# Fitting a nanobody to an antirestriction protein

How can a binder cover the oily parts of a surface while accommodating the charges between them? This site on an antirestriction protein from Marinobacter poses that problem: its helical, strand and loop segments place phenylalanine, leucine and proline beside lysine, arginine and glutamate. Our binder is a nanobody of 118 residues. All structures and binding effects described here are inferred by computation, not observed in experiments.

Target sequence: MSATAPCLSSAPASVFKFRKAAFPDYLSAYRAEIEQTVFSVMAEWQPQFRGAQWLYLATNSAGFFMEPVINERLKLFNPRNLVAVRADATTAGMALSLVAFTRLGCFTGDPVFYTAYNRLWLDAMDSANANDIKRLIA

Starting nanobody: QVQLQESGGGLVQAGGSLRLSCAASGTTSSIVWMGWYRQAPGKERELVAGINIRGITTYADSVKSRFTISRDNAKNTVYLQMNSLKPEDTAVYYCAAFDGRDDFTLYWGQGTQVTVSS

This is the structural model for those sequences.
Amino acid sequence: MSATAPCLSSAPASVFKFRKAAFPDYLSAYRAEIEQTVFSVMAEWQPQFRGAQWLYLATNSAGFFMEPVINERLKLFNPRNLVAVRADATTAGMALSLVAFTRLGCFTGDPVFYTAYNRLWLDAMDSANANDIKRLIA
Amino acid sequence: QVQLQESGGGLVQAGGSLRLSCAASGTTSSIVWMGWYRQAPGKERELVAGINIRGITTYADSVKSRFTISRDNAKNTVYLQMNSLKPEDTAVYYCAAFDGRDDFTLYWGQGTQVTVSS
């Protein structure tokens, strides 16, 4: 499914499907590191966030991301690139997870994070949220 | 509206130190994030260091371990201690703040020149 630009309210909404999943086996050796990195990036981008729960989600291209359980959009600010967005849970989760994979790939040197990044990137860029995600992570 | 006043710039020899200060005024709200950017002639403005209201810091790789950012919440002031300065640190240093309540407005100071001679 791909996004289409709306015009006169008749444009079809992009339907990006993802599902609750177990933490994936191929990343399991790094579960604690991935979670802590995602939490750390959230604390950098939104220090007033007080969320208690996170979901593990799988995407159509076998991507994985963590999504915060929220009831309102988050004001996120990435000081590295000066980007500020009001993000829904999916936008936040995908952006945070992509950054976490980048940081862990650089820190560990393990190519598994290149795989994780690319799988998530494919579906993130094919979603209605792609512009905000691309802006946040650039 | 938030107003930012930088101070502490100047001329220094390579290997020396400077301390920049930036005081924010014009708001009673918590300022969510404050930081320093720099711009050398003909180059894009780049992040140097930032600190958010939780005290979480971010540093550019080129200044990590040499520069330290800190914050005085009572004075709404951020400090940048710059040690082991190099000629490539020469730039105009701008304070920036994000107060979190505006529609994503990033406030900028007027800039202070830092010049590091070899």
């Amino acid at each position: 499914m791909s996004a289409t630009a709306p015009c006169l309210s008749s444009a079809p909404a992009s339907v990006f499907k993802f599902r609750k999943a177990a933490f994936p086996d191929y990343l399991s050796a790094y579960r604690a590191e991935i979670e802590q990195t995602v939490f750390s990036v959230m604390a950098e981008w939104q220090p007033q966030f007080r969320g208690a729960q996170w979901l593990y989600l799988a995407t159509n291209s076998a991507g994985f991301f963590m999504e915060p359980v929220i009831n309102e959009r988050l004001k996120l600010f990435n000081p590295r690139n000066l980007v500020a967005v009001r993000a829904d849970a999916t936008t936040a989760g995908m952006a945070l997870s992509l950054v976490a994979f980048t940081r862990l790939g650089c820190f560990t040197g393990d190519p598994v994070f290149y795989t994780a990044y690319n799988r998530l990137w494919l579906d993130a860029m094919d979603s209605a949220n792609a512009n905000d995600i691309k802006r946040l992570i650039a | 509206q938030v107003q930012l006043q930088e101070s502490g710039g100047g001329l220094v020899q390579a290997g020396g130190s400077l301390r920049l200060s930036c005081a924010a005024s014009g708001t009673t709200s918590s300022i969510v994030w404050m930081g320093w950017y720099r711009q050398a002639p003909g180059k894009e403005r780049e992040l140097v260091a930032g600190i958010n209201i939780r005290g979480i810091t971010t540093y550019a790789d080129s200044v990590k371990s040499r520069f330290t950012i800190s914050r005085d919440n009572a004075k709404n002031t951020v400090y940048l201690q710059m040690n082991s300065l190099k000629p490539e640190d020469t730039a105009v240093y701008y304070c920036a703040a994000f107060d979190g309540r505006d529609d994503f407005t990033l406030y900028w100071g007027q800039g202070t020149q830092v010049t590091v001679s070899s």

Residues are numbered sequentially along each chain, with no antibody numbering scheme. Each variant is compared with the parent, the best design so far. Edits are always in the nanobody, whose binding loops are CDR1, CDR2 and CDR3.

## Variant 1

Problem: What does I56->V do in CDR2?

Solution: It is predicted to boost binding and is carried forward. Valine, one carbon smaller, still rests against the target's helical A43 and E44. Nearby, the binder's I53 gains target Q48 while its V32 loses target P47, so the smaller side chain may let the loops settle differently.

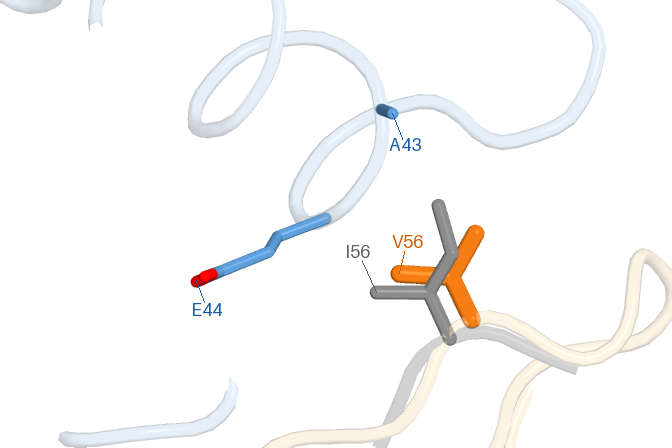
I56->V beside target A43 and E44, with the old side chain gray, the new one orange and target residues blue, as in every close-up. Only one of the repeated predictions is pictured each time, with dashes for its possible hydrogen bonds; only those that persist from model to model count as bonds in the text.

## Variant 2

Problem: How does R54->G + T58->I affect CDR2?

Solution: The pair is predicted to stabilize the complex greatly, giving a new parent. R54 lay against target P47 but near the like charge of target R50, and glycine removes that likely repulsion. Isoleucine extends threonine's contact with target R80 to E44 and P79, although the binder's V56 loses E44. Either edit could be responsible.

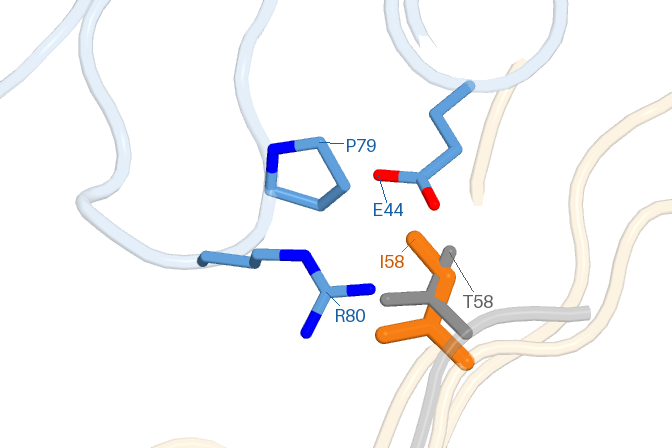
T58->I with target E44, P79 and R80.

## Variant 3

Problem: What follows from G100->H in CDR3?

Solution: Predicted binding is essentially unchanged, and the parent stays. Glycine only grazed target K75, whereas histidine hydrogen-bonds to it through the backbone. The binder's D102 loses its salt bridge to target R86, so gain and loss may cancel.

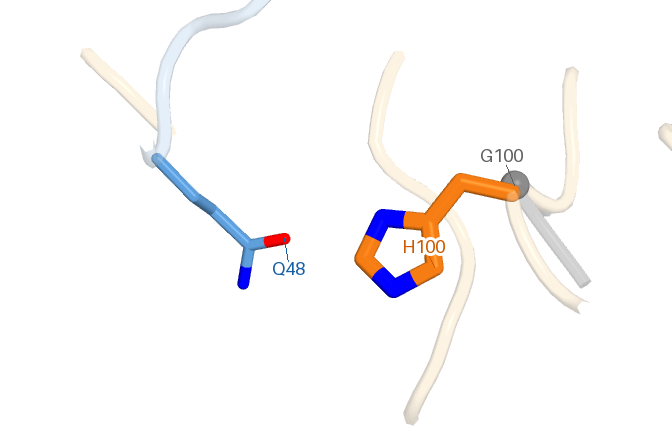
G100->H with target Q48.

## Variant 4

Problem: How does I53->M + F98->M + G100->I + F104->I fare?

Solution: This set is predicted to diminish binding sharply and is dropped. F104 spanned target K75, A84, V85 and R86, but isoleucine only brushes A84. M53 keeps little of the contact with target P47 and Q48. New contacts, from M98 to target P47 and K75 and from the I100 backbone to K75, apparently cannot compensate.

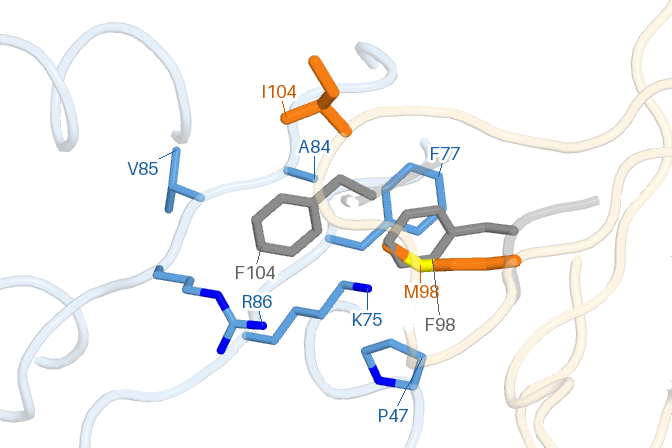
F104->I + F98->M with target P47, K75, F77, A84, V85 and R86.

## Variant 5

Problem: What happens across the three loops with V32->T + G54->Y + Y59->T + R101->P?

Solution: A large predicted destabilization leaves the parent in place. Y54 settles against target P47 and Q48, but the binder's I53 loses both and V56 loses target A43. Perhaps the bulky ring displaces its neighbors, though the other edits also remove faint contacts. New salt bridges to target K75 do not rescue the variant.

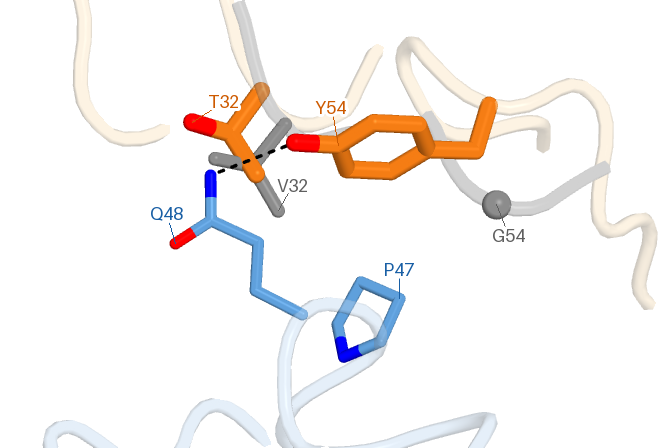
G54->Y + V32->T with target P47 and Q48.

## Variant 6

Problem: What is the effect of V56->P?

Solution: Alone, it is predicted to destabilize the complex severely, so valine stays. Position 56 loses target A43, the binder's N52 loses its hydrogen bond to the A43 backbone, and I53 leaves target P47. Proline restricts the backbone and lacks an amide hydrogen, so it probably distorts CDR2.

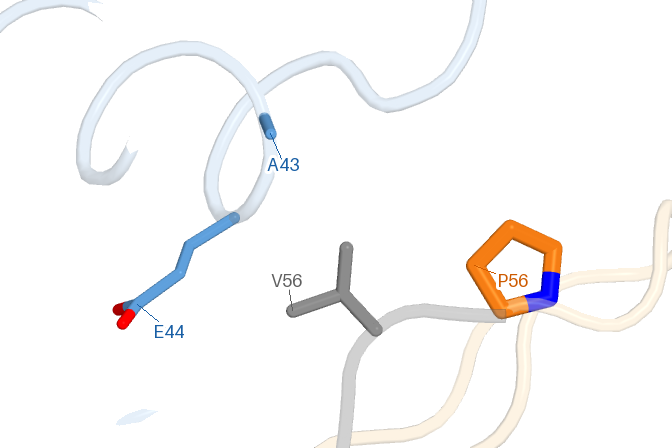
V56->P with target A43 and E44.

## Variant 7

Problem: What comes of V56->S + Y59->L?

Solution: The pair is predicted to diminish binding greatly and is discarded. Small, polar serine gives up valine's contact with target A43, and leucine loses tyrosine's light touch on target R80. Between them, the binder's I58 lets go of target P79 and R80, suggesting that this stretch works as a unit.

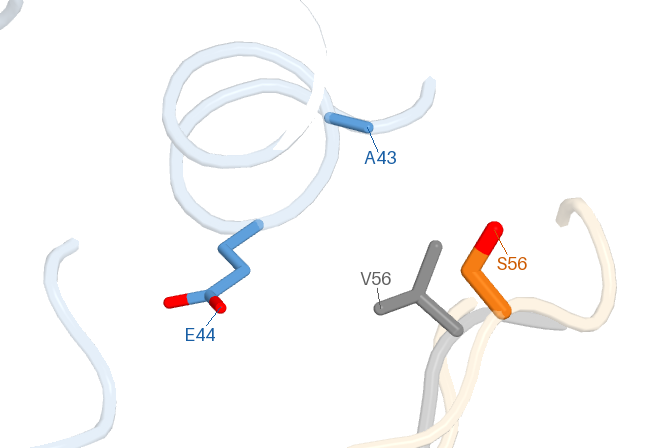
V56->S with target A43 and E44.

## Variant 8

Problem: How does the complex respond to G54->T + R101->K + F104->N + L106->S?

Solution: It is predicted to be strongly destabilized, and the parent stands. N104 abandons the target strands that phenylalanine covered, and S106 loses leucine's contact with target L82. Smaller polar side chains plausibly leave these surfaces exposed. T54 gains contact with target P47, while K101 remains marginal.

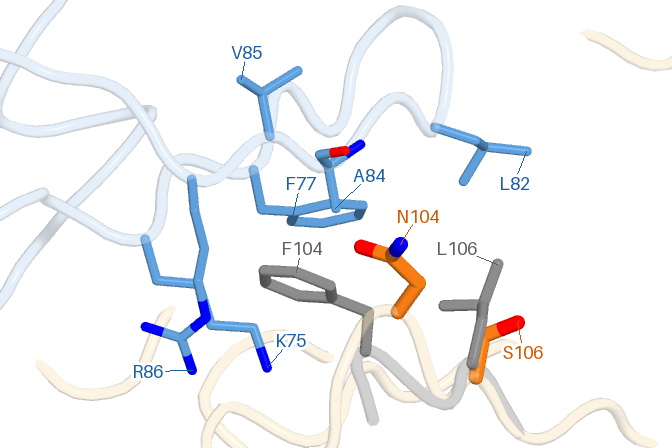
F104->N + L106->S with target K75, F77, L82, A84, V85 and R86.

## Variant 9

Problem: What does G54->S + R101->T bring?

Solution: Predicted binding holds about level, so neither edit is kept. Serine sits against target P47 and hydrogen-bonds to its backbone, while T101, like arginine, just skims target K75. An exposed hydrogen bond may add little because it replaces one to water.

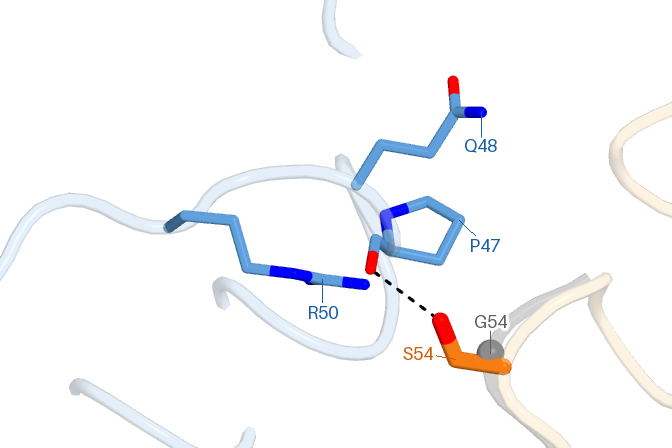
G54->S with target P47, Q48 and R50.

## Variant 10

Problem: How does W33->V in CDR1 fare?

Solution: The edit is predicted to diminish binding and is rejected. Tryptophan covered target F77 and P79, but valine reaches only F77, and the binder's L106 also loses target L82. A broad ring seems better suited to bridging this nonpolar patch.

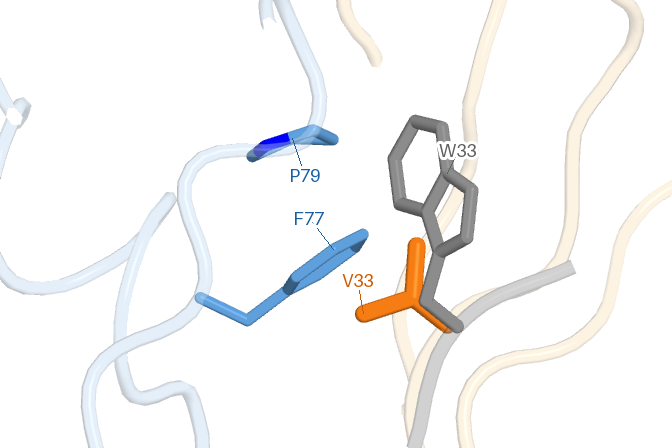
W33->V with target F77 and P79.

## Variant 11

Problem: What results from I53->F + V56->I + F98->L + F104->G?

Solution: The combination is predicted to destabilize the complex heavily and is set aside. G104 has no side chain to cover the target strands, and L98 keeps target F77 but loses A84. In CDR2, F53 disengages, I56 scarcely reaches target A43, and N52 loses its hydrogen bond. With both loops disturbed, no single edit can be blamed.

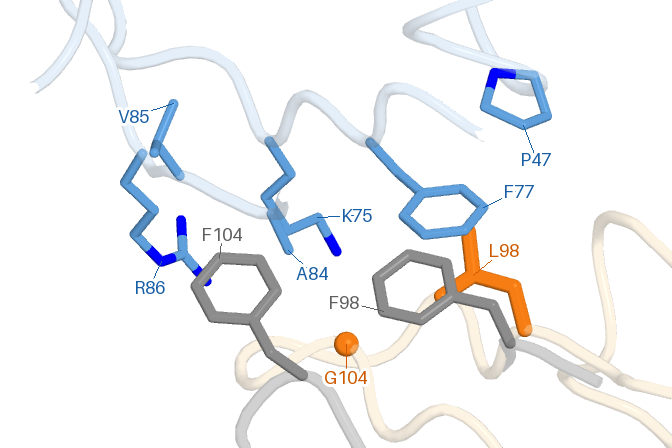
F104->G + F98->L with target P47, K75, F77, A84, V85 and R86.

## Variant 12

Problem: What does V32->Y do in CDR1?

Solution: The prediction shows no real change in binding, so the parent remains. Valine hardly reached target P47 and Q48, whereas tyrosine leans on Q48 and hydrogen-bonds to it. The binder's I53 loses Q48, so one contact may simply replace another.

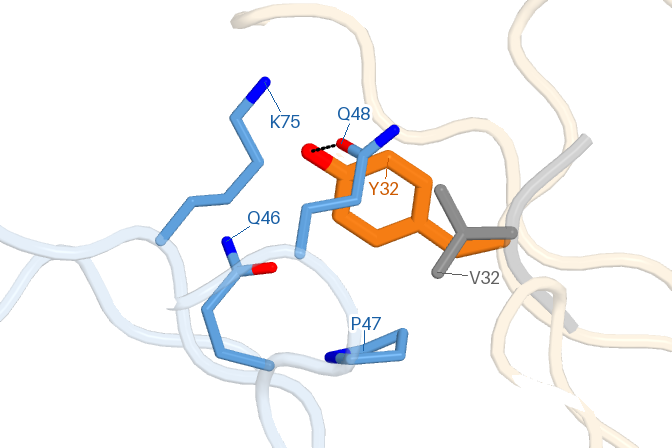
V32->Y with target Q46, P47, Q48 and K75.

## Variant 13

Problem: Where does V56->I + F98->N + D99->L + F104->M lead?

Solution: It is predicted to diminish binding steeply and is not retained. M104 keeps target K75, A84 and V85 but misses R86. N98 keeps target F77 and hydrogen-bonds to K75 but loses A84. I56 still meets target A43, and position 99 remains unengaged. Much contact survives, so the lost aromatic rings may matter for their shape and rigidity.

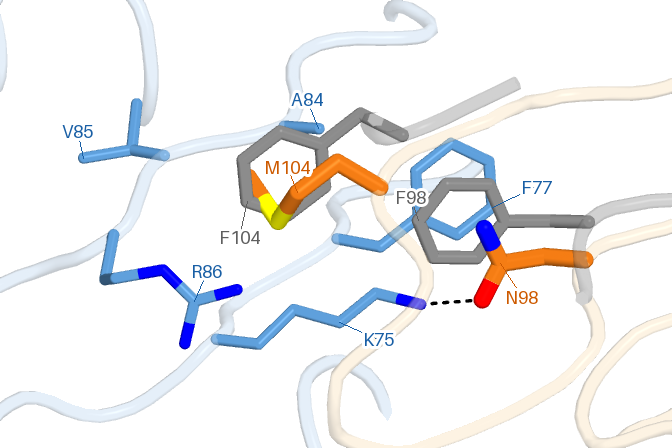
F104->M + F98->N with target K75, F77, A84, V85 and R86.

## Variant 14

Problem: What is the effect of W33->Y + T57->I + G100->D + R101->G?

Solution: The set is predicted to boost binding and becomes the parent. Tyrosine preserves tryptophan's coverage of target F77 and P79. D100 lies against target K75 and hydrogen-bonds to it through the backbone, while I57 and G101 have little or no contact. Adding an acid and removing an arginine may suit the positive surface nearby, though no edit is isolated. Elsewhere, the binder's V56 regains target E44, L106 gains F77, and D102 loses its salt bridges to K75 and R86.

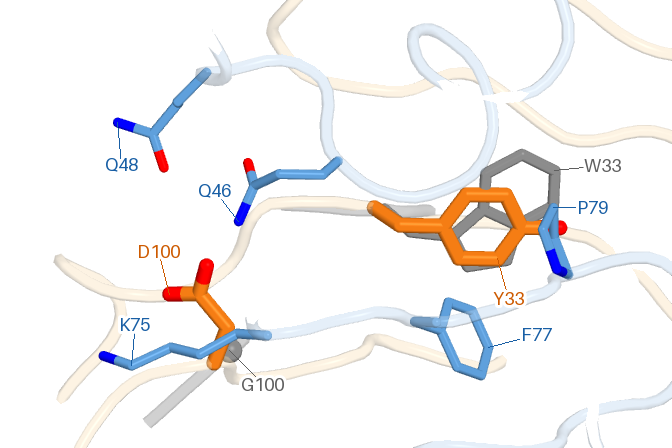
W33->Y + G100->D with target Q46, Q48, K75, F77 and P79.

## Variant 15

Problem: What follows from I53->P + D102->P?

Solution: The pair is predicted to destabilize the complex and is dropped. P53 retains target P47 but loses Q48, while position 102 grazes target R86 as before. The lost contact, the lost negative charge or backbone strain could each contribute.

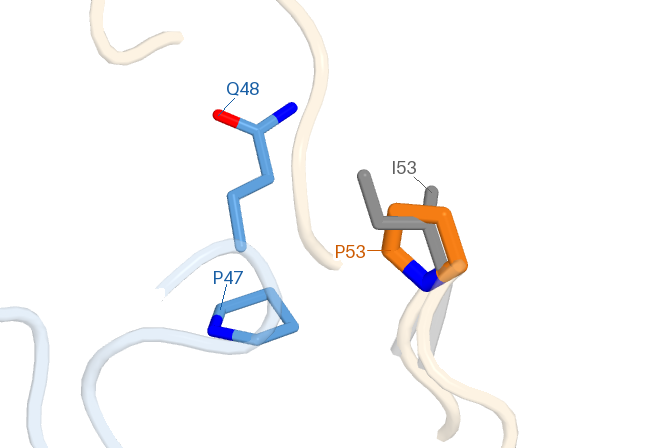
I53->P with target P47 and Q48.

## Variant 16

Problem: How does Y33->M + I53->W + G54->H + I58->L fare?

Solution: Binding is predicted to diminish greatly, and the parent is kept. M33 only skims target F77 and P79, W53 largely leaves P47 and Q48, and L58 loses R80. H54 gains contact with target A43 and a hydrogen bond to the P47 backbone, apparently too little to offset those losses.

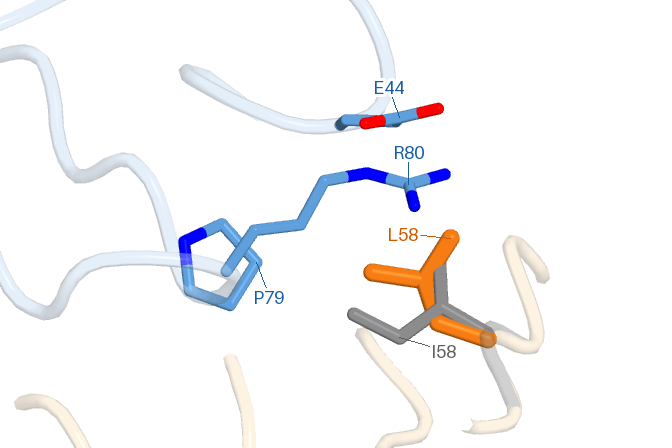
I58->L with target E44, P79 and R80.

## What this target wants

The best design is variant 14, carrying W33->Y + R54->G + V56->I's reverse, I56->V, together with T57->I + T58->I + G100->D + R101->G. It is predicted to bind far better than the start, with a confidently modelled interface.

Final nanobody: QVQLQESGGGLVQAGGSLRLSCAASGTTSSIVYMGWYRQAPGKERELVAGINIGGVIIYADSVKSRFTISRDNAKNTVYLQMNSLKPEDTAVYYCAAFDDGDDFTLYWGQGTQVTVSS

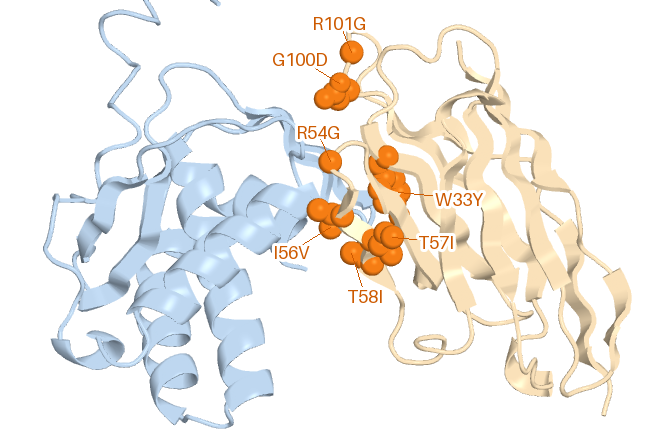
The final complex, with the target pale blue, the binder pale orange and side chains that differ from the start as orange spheres.

The predictions favor aromatic rings over the target's strands and the loop between them: binder Y33 on target F77 and P79, F98 on F77 and A84, and F104 across K75 and A84 to R86. Every variant replacing F104 fares much worse, though always with other edits. The binder's L106 and framework Y37 and W108 cover target L82, with Y37 also hydrogen-bonding to the P79 backbone.

In CDR2, they favor branched nonpolar side chains: I53 on target P47 and Q48, V56 on A43 and E44, and I58 on E44, P79 and R80. The binder's N52 supplies a hydrogen bond to the target's A43 backbone. Glycine or serine suits position 54, and aspartate fits position 100 beside target K75.

The predictions argue against proline at binder position 56, valine at 33 and, less directly, positive charge near target R50. Extra hydrogen bonds and salt bridges appear to be a poor trade for established nonpolar contact.